Binder mutations at the surface of an Ogr/Delta-type zinc finger protein

The target is a bacterial zinc finger Ogr/Delta-type domain-containing protein.

Target sequence: MDQKPTCPHCGTEMKKWRTPEYSTWTSNFQWVCFNDECPYYVRGWDWIWKEQGVKASYRHRLDPATGTTGPLPAWDKDAHKDQIIEE

Starting nanobody, numbered sequentially along the chain: ELQLVESGGGLVQAGGSLTVSCAASGDISGFLILGWSRQAPGKERELVAEIFDYEPPSYADTVKGRFTISRDNAKNTLYLQMNSLKPEDTAMYYCSALRFLRFGATAHWGQGTQVTVSG

In silico complex, binder last:
Amino acid sequence: MDQKPTCPHCGTEMKKWRTPEYSTWTSNFQWVCFNDECPYYVRGWDWIWKEQGVKASYRHRLDPATGTTGPLPAWDKDAHKDQIIEE
Amino acid sequence: ELQLVESGGGLVQAGGSLTVSCAASGDISGFLILGWSRQAPGKERELVAEIFDYEPPSYADTVKGRFTISRDNAKNTLYLQMNSLKPEDTAMYYCSALRFLRFGATAHWGQGTQVTVSG
């Protein structure tokens, strides 16, 4: 019950991230991989630029209430870090 | 301005099937993350399915194996196929699109389509 999930892309322990009021996710928090060296995050910068012409990437996210996973858009490496819930 | 319009909801018997659709009436460029959420009376809205074009779709545990999300990029239309429906699936179903922006992400929501499962 106290186990923290790990990122499937890099194996790093994920952190609790406070969900913004206007997000598409309604859980009070999401598990997010904040490893700046995660391959998912690192590759995302080139991918989003090539596909959309936007300087952004994404981090892996897990919703603890529903089990859904997906990207959390990140416009720089510090995006969302002010919403981390520290233990 | 992007508008999302859901359709296809209705009354269906338990065990039945239904497909809901979401048509985008504006420019969808820059929206890479599309999803279906639902809200039952007295409950919080929950994401049930999400598609990110470069990955397999993700589903809530309560709908895995029964629901299928898909998109038709040429038509800017998102679908949710719902099979083996249960009364617990009764809810207003909303589609959503997330836009990548320089300063964050902006969610767009449709007005919803009601699905009622009796039995």

All structures and binding effects here are computed, and none has been measured.

In the first step, p.Phe100Glu makes predicted binding weaker. Phe100, in the binder's CDR3 loop, rests against target Ile48, Tyr58 and Pro73, whereas the glutamate variant cannot be placed reliably. A charged carboxylate is probably a poor partner for this largely nonpolar patch.

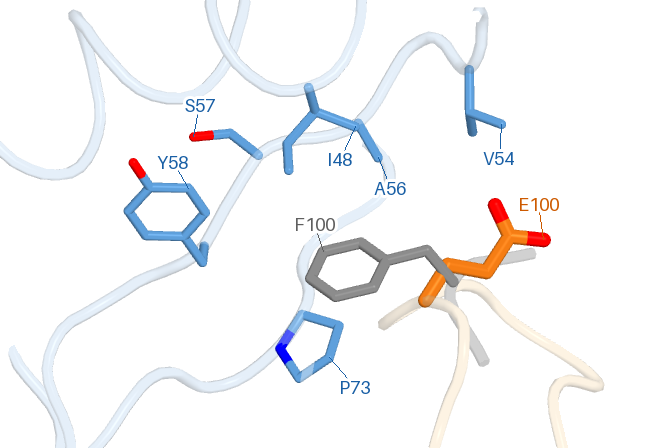
The p.Phe100Glu variant is laid onto the parent's pose, with the old side chain gray, the new one orange, and target residues including Ile48, Tyr58 and Pro73 blue. Only one of the repeated predictions is pictured each time, with dashes for its possible hydrogen bonds; the text goes by what most predictions agree on, which may be fewer bonds.

In this model, p.Phe103Trp appears to leave the binder no better or worse at binding. Either ring at this CDR3 position only grazes target Trp75, so the extra bulk seems to find little use. Binder Tyr54 loses its contacts with target Glu51 at no evident cost. The parent sequence, meaning the best design so far, stays as it is.

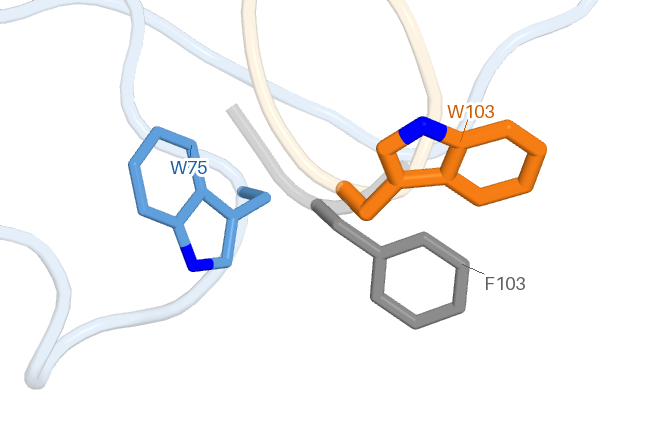
The p.Phe103Trp mutation is shown beside target Trp75.

If the binder undergoes p.Glu50His, p.Ser96Tyr and p.Phe100Ala, its complex is expected to form less readily. The mutations remove CDR2 Glu50's salt bridge to target Arg61, enlarge a CDR3 residue next to target Thr24, and strip the ring from position 100. No dependable structure emerges, and the blame cannot be divided among them.

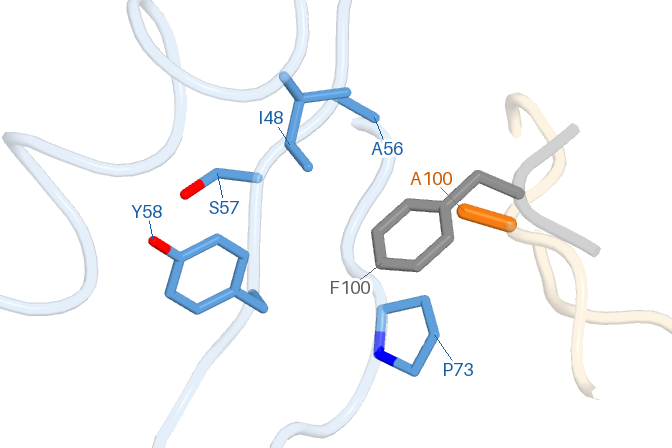
Overlaid on the parent's pose, p.Phe100Ala appears with target Ile48, Tyr58 and Pro73.

With p.Leu98Gly, the binder likely ranks below the parent sequence in predicted binding. CDR3 Leu98 only brushes target Thr24, and the variant's placement is uncertain, so contacts explain little. Glycine may make the loop too flexible.

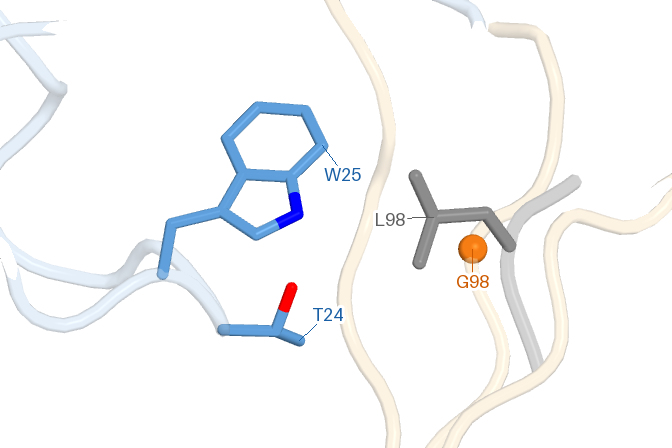
The p.Leu98Gly site is shown with target Thr24 and Trp25.

The mutation p.Phe100Ser weakens predicted binding. Small, polar serine is unlikely to cover target Ile48, Tyr58 and Pro73 as the ring does, and no trustworthy pose results. Since serine is neutral, lost packing may also account for part of the glutamate result.

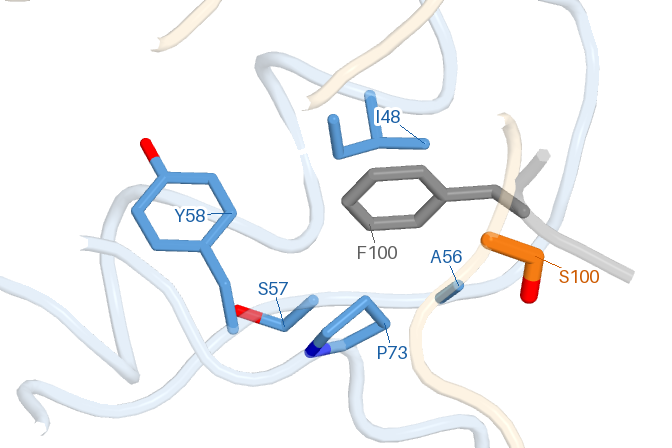
The p.Phe100Ser variant is superimposed on the parent's pose near target Ile48, Tyr58 and Pro73.

At the same position, p.Phe100Trp makes predicted binding stronger. Tryptophan keeps target Pro73 but exchanges Ile48 and Tyr58 for Tyr22, Trp25, Leu72 and His80. Its broad indole plausibly reaches a ring-rich surface that smaller side chains cannot span. Elsewhere, binder Glu50 gains a hydrogen bond to target Trp25, and binder Phe31 and Arg102 settle against target Ile48 and Trp75, respectively, although hydrogen bonds to target Glu51 and Gln52 disappear. This variant becomes the parent sequence.

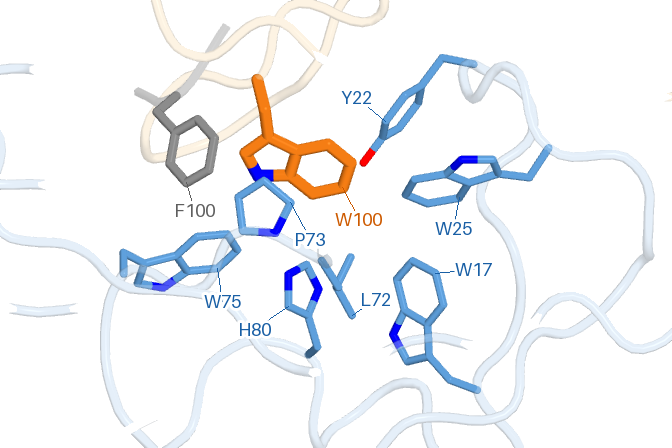
The p.Phe100Trp mutation is shown among target Tyr22, Trp25, Leu72, Pro73 and His80.

In this model, p.Glu50Phe, p.Ser58Asn and p.Trp100Gln together appear to leave the binder far worse at binding. Phenylalanine cannot reproduce Glu50's bonds to target Trp25 and Arg61, and glutamine lacks the indole's broad face. CDR2 Ser58, which hydrogen-bonds to target Thr69, changes too. Any of these could matter, and the variant has no reliable pose to consult.

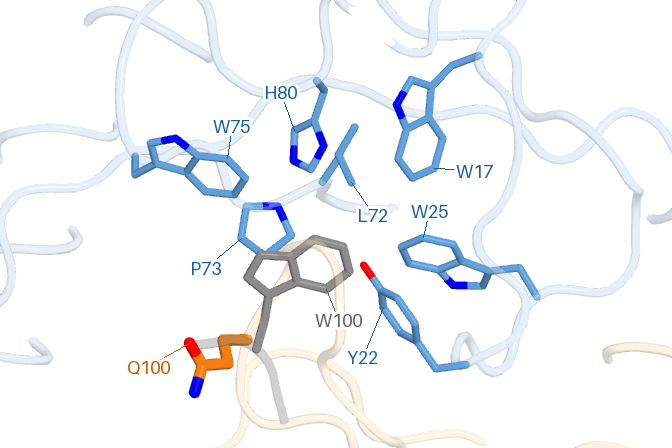
Set onto the parent's pose, p.Trp100Gln appears with target Tyr22, Trp25, Leu72 and His80.

If the binder undergoes p.Leu98Gln, its complex is predicted to form far more readily. In the parent sequence, Leu98 now lies against target Thr24 and Trp25. Glutamine preserves that packing and adds hydrogen bonds to Thr24's backbone and side chain, suggesting that its amide satisfies polar groups that leucine can only cover. Binder Trp100 also picks up target Pro20 and Ser23, while some packing by binder Ile33, Phe52 and Ser58 is lost. The mutation is carried forward.

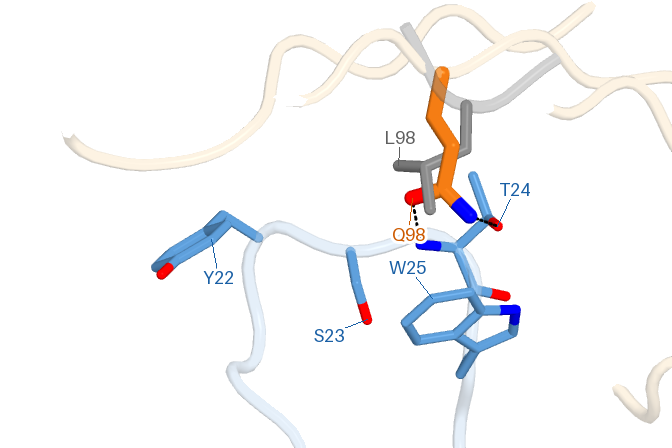
The p.Leu98Gln mutation is shown along target Tyr22, Ser23, Thr24 and Trp25.

With p.Glu50Trp, p.Trp100Met and p.Ala105Ile, the binder is predicted to rank far below the parent sequence. This step removes the charge paired with target Arg61, swaps the indole for a flexible chain, and enlarges a CDR3 alanine resting on target Tyr22. Lost contacts and crowding are both plausible, but the modelled complex is too uncertain to distinguish them.

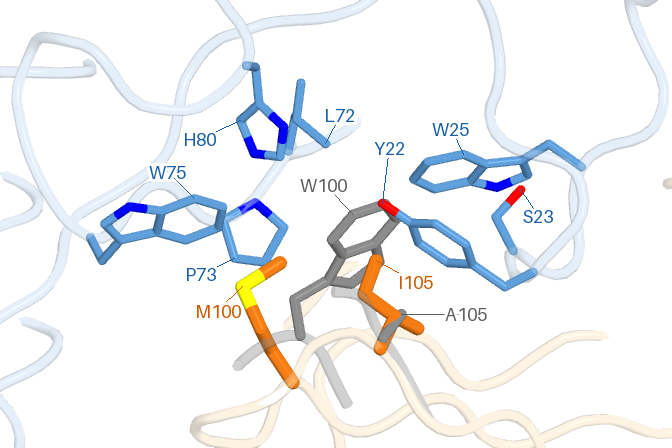
The mutations p.Trp100Met and p.Ala105Ile are overlaid on the parent's pose with target Tyr22, Trp25 and Pro73.

The mutation p.Ser58Val greatly weakens predicted binding. Ser58 sits against target Thr68 and hydrogen-bonds to the backbone of Thr69, both in a strand. Valine, branched and without a hydroxyl, hardly reaches either. The binder's framework also loses Leu47's packing on target Thr68 and Asp61's backbone bond to target Thr66, so serine may help seat this whole edge.

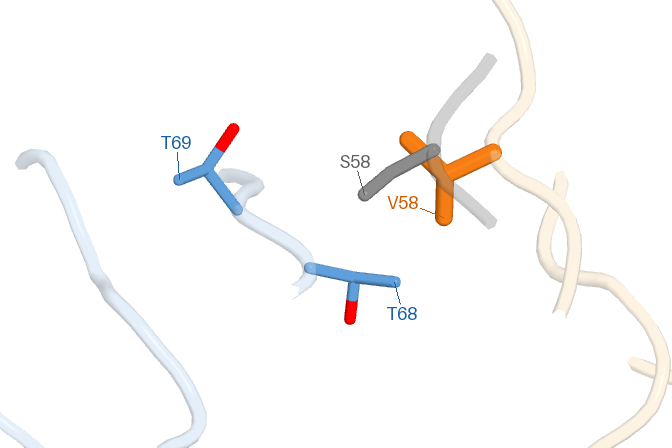
The p.Ser58Val site is shown with target Thr68 and Thr69.

Combining p.Phe52Tyr, p.Gln98His and p.Trp100Ile makes computed binding much weaker. In CDR2, Tyr52 retains the packing on target Gly70 and Pro71. His98 still hydrogen-bonds to target Thr24, but no longer to its backbone, and Ile100 gives up target Tyr22, Ser23, Pro73 and His80. Framework contacts with target Thr66 and Thr68 also vanish. The CDR3 losses look the likelier cause, though no mutation is isolated.

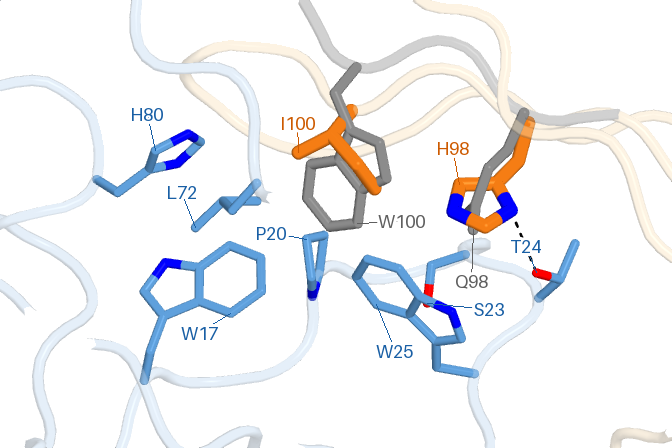
With the old binder laid onto the new pose, p.Trp100Ile and p.Gln98His appear near target Thr24, Trp25 and Leu72.

In this model, p.Leu32Phe appears to leave binding about where it is. CDR1 Leu32 touches target Pro73, while phenylalanine finds no consistent partner, which suggests that the contact is dispensable. The parent sequence keeps leucine.

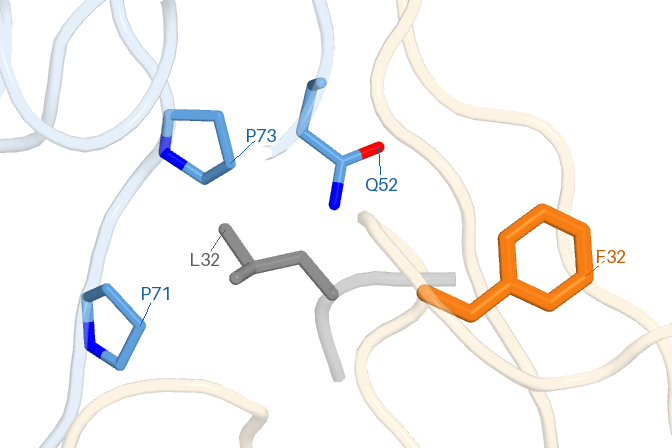
The p.Leu32Phe mutation is shown with target Gln52, Pro71 and Pro73.

If the binder undergoes p.Gly30Ser, p.Glu55Gly and p.Ser96Ala, its complex is expected to form far less readily. CDR1 Gly30 only skims target Gln52, and Ser96 leans on target Thr24, but CDR2 Glu55 both packs against and hydrogen-bonds to target Tyr40. Losing that side chain is a reasonable suspect, although a combined change with no settled pose cannot establish it.

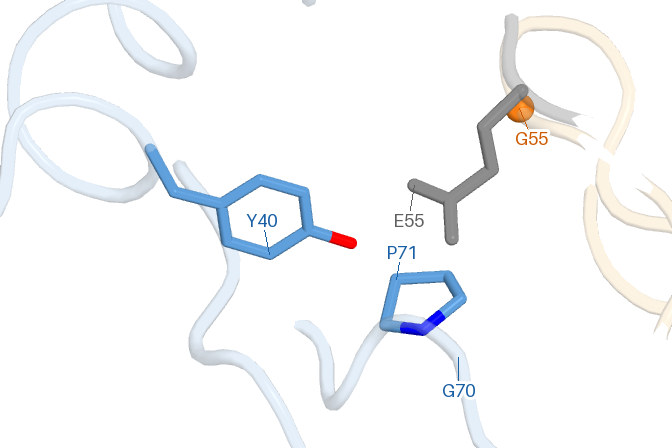
Placed on the parent's pose, p.Glu55Gly appears with target Tyr40, Gly70 and Pro71.

With p.Gly30Arg, p.Leu101Tyr and p.Ala105Glu, the binder likely ranks above the parent sequence in predicted binding. CDR3 Leu101 scarcely meets target Trp75, whereas Tyr101 lies against target Ser23, Trp25 and Pro73 and hydrogen-bonds to Thr24. A ring bearing a hydroxyl seems well suited to this mixed surface. Arg30 stays marginal at target Gln52, and Glu105 touches target Tyr22 less than alanine does. Binder Gln98 loses its contacts with target Trp25 and the Thr24 side chain but gains a bond to the Tyr22 backbone. The contacts point toward the tyrosine without isolating its effect, and all three mutations are carried forward.

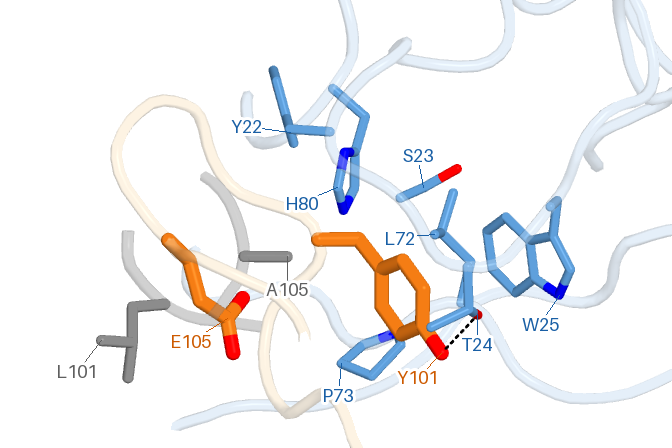
The mutations p.Leu101Tyr and p.Ala105Glu appear with target Tyr22, Ser23, Thr24, Trp25 and Pro73, the old binder laid onto the new pose.

Together, p.Phe52Leu, p.Arg102Gly and p.Glu105Asp sharply weaken predicted binding. In the parent sequence, Phe52 covers target Gly70 and Pro71, CDR3 Arg102 rests on target Trp75, and Glu105 is peripheral. The variant cannot be positioned with confidence. Losing the flat ring, losing arginine's packing or loosening the loop could each contribute.

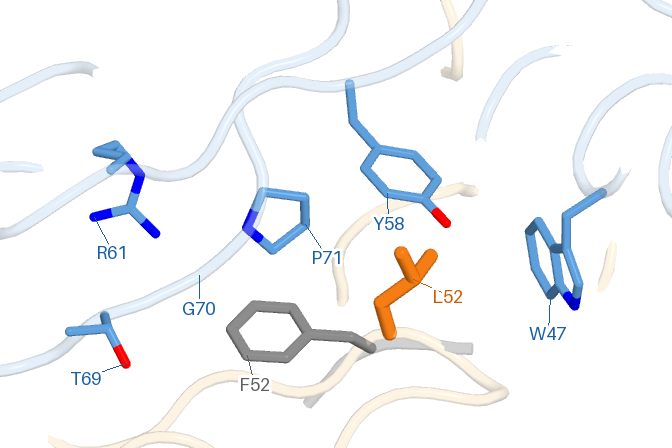
The p.Phe52Leu site is shown with target Tyr58, Gly70 and Pro71.

On its own, p.Glu50Tyr makes predicted binding much weaker. Glu50 pairs with target Arg61 and hydrogen-bonds to target Trp25, and the bulkier, uncharged tyrosine yields no convincing pose. This step isolates the position and suggests that the carboxylate matters, in keeping with the combinations that put histidine, phenylalanine or tryptophan here.

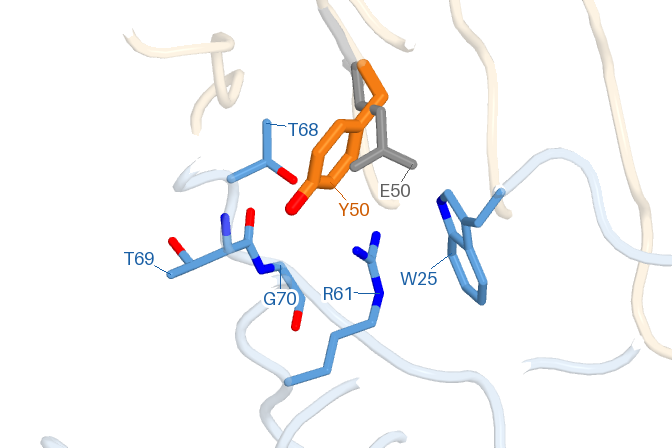
The p.Glu50Tyr variant is overlaid on the parent's pose beside target Trp25 and Arg61.

In this model, p.Phe103Lys appears to leave the binder neither better nor worse. Both residues lie against target Tyr22 and hydrogen-bond to it through their own backbone, which may explain the tolerance. Binder Leu32 gains packing on target Ile48 and Gln52 without clear benefit, and the mutation is not kept.

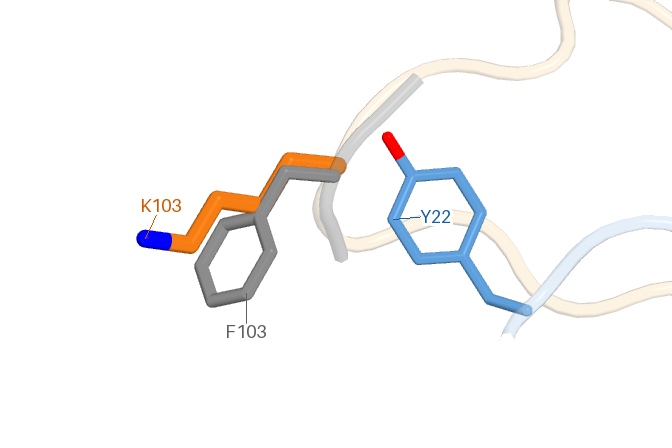
The p.Phe103Lys mutation is shown beside target Tyr22.

If the binder undergoes p.Ser58Asn, its complex is predicted to form less readily. Asparagine keeps the bond to target Thr69's backbone and adds packing on Thr68, so its own contacts do not explain the decline. Among gains and losses elsewhere, binder Arg45 loses its backbone bond to target Thr26, and binder Leu47 leaves target Thr68, as it does with valine. A residue larger than serine may displace the neighboring framework. The parent sequence keeps serine.

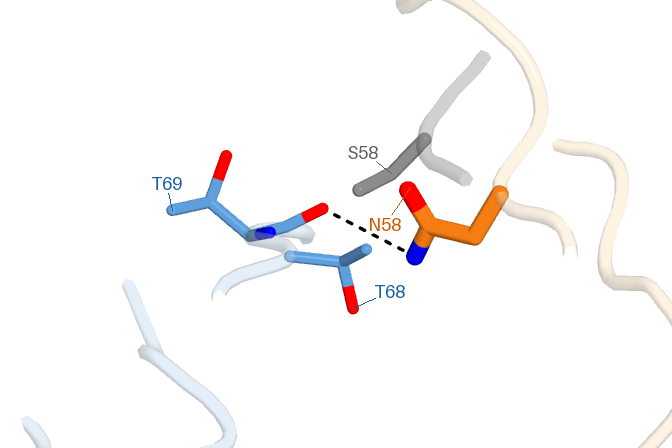
The p.Ser58Asn site is shown with target Thr68 and Thr69.

The best design of the series carries p.Gly30Arg, p.Leu98Gln, p.Phe100Trp, p.Leu101Tyr and p.Ala105Glu. It ranks far above the start in predicted binding, and its interface is modelled with confidence.

Final sequence: ELQLVESGGGLVQAGGSLTVSCAASGDISRFLILGWSRQAPGKERELVAEIFDYEPPSYADTVKGRFTISRDNAKNTLYLQMNSLKPEDTAMYYCSAQRWYRFGETAHWGQGTQVTVSG

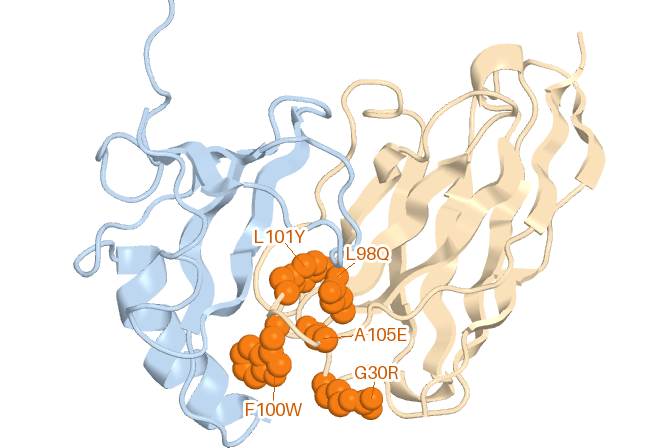
The whole final complex shows the target in pale blue and the binder in pale orange, with side chains that differ from the start as orange spheres.

Against this target, the predictions favor a CDR3 that combines broad aromatic packing with hydrogen bonds to the target loop from Tyr22 to Trp25. The clearest preferences are glutamine at binder position 98, which reaches that loop's backbone, and tryptophan at 100, whose partners vary between models and are target Ala56, Pro73 and Trp75 in the final complex. In CDR2, they favor Glu50 opposite target Arg61 and Trp25, and a small hydrogen-bonding serine at 58 beside target Thr69. Binder Tyr101, Phe52, Glu55 and Arg102 also look worth keeping, though they change only in combined steps.

Binder positions 32 and 103 tolerate the replacements tried. The predictions disfavor small or charged residues at 100, glycine at 98, a ring in place of the carboxylate at 50, and added bulk at 58, even when the hydrogen bond survives.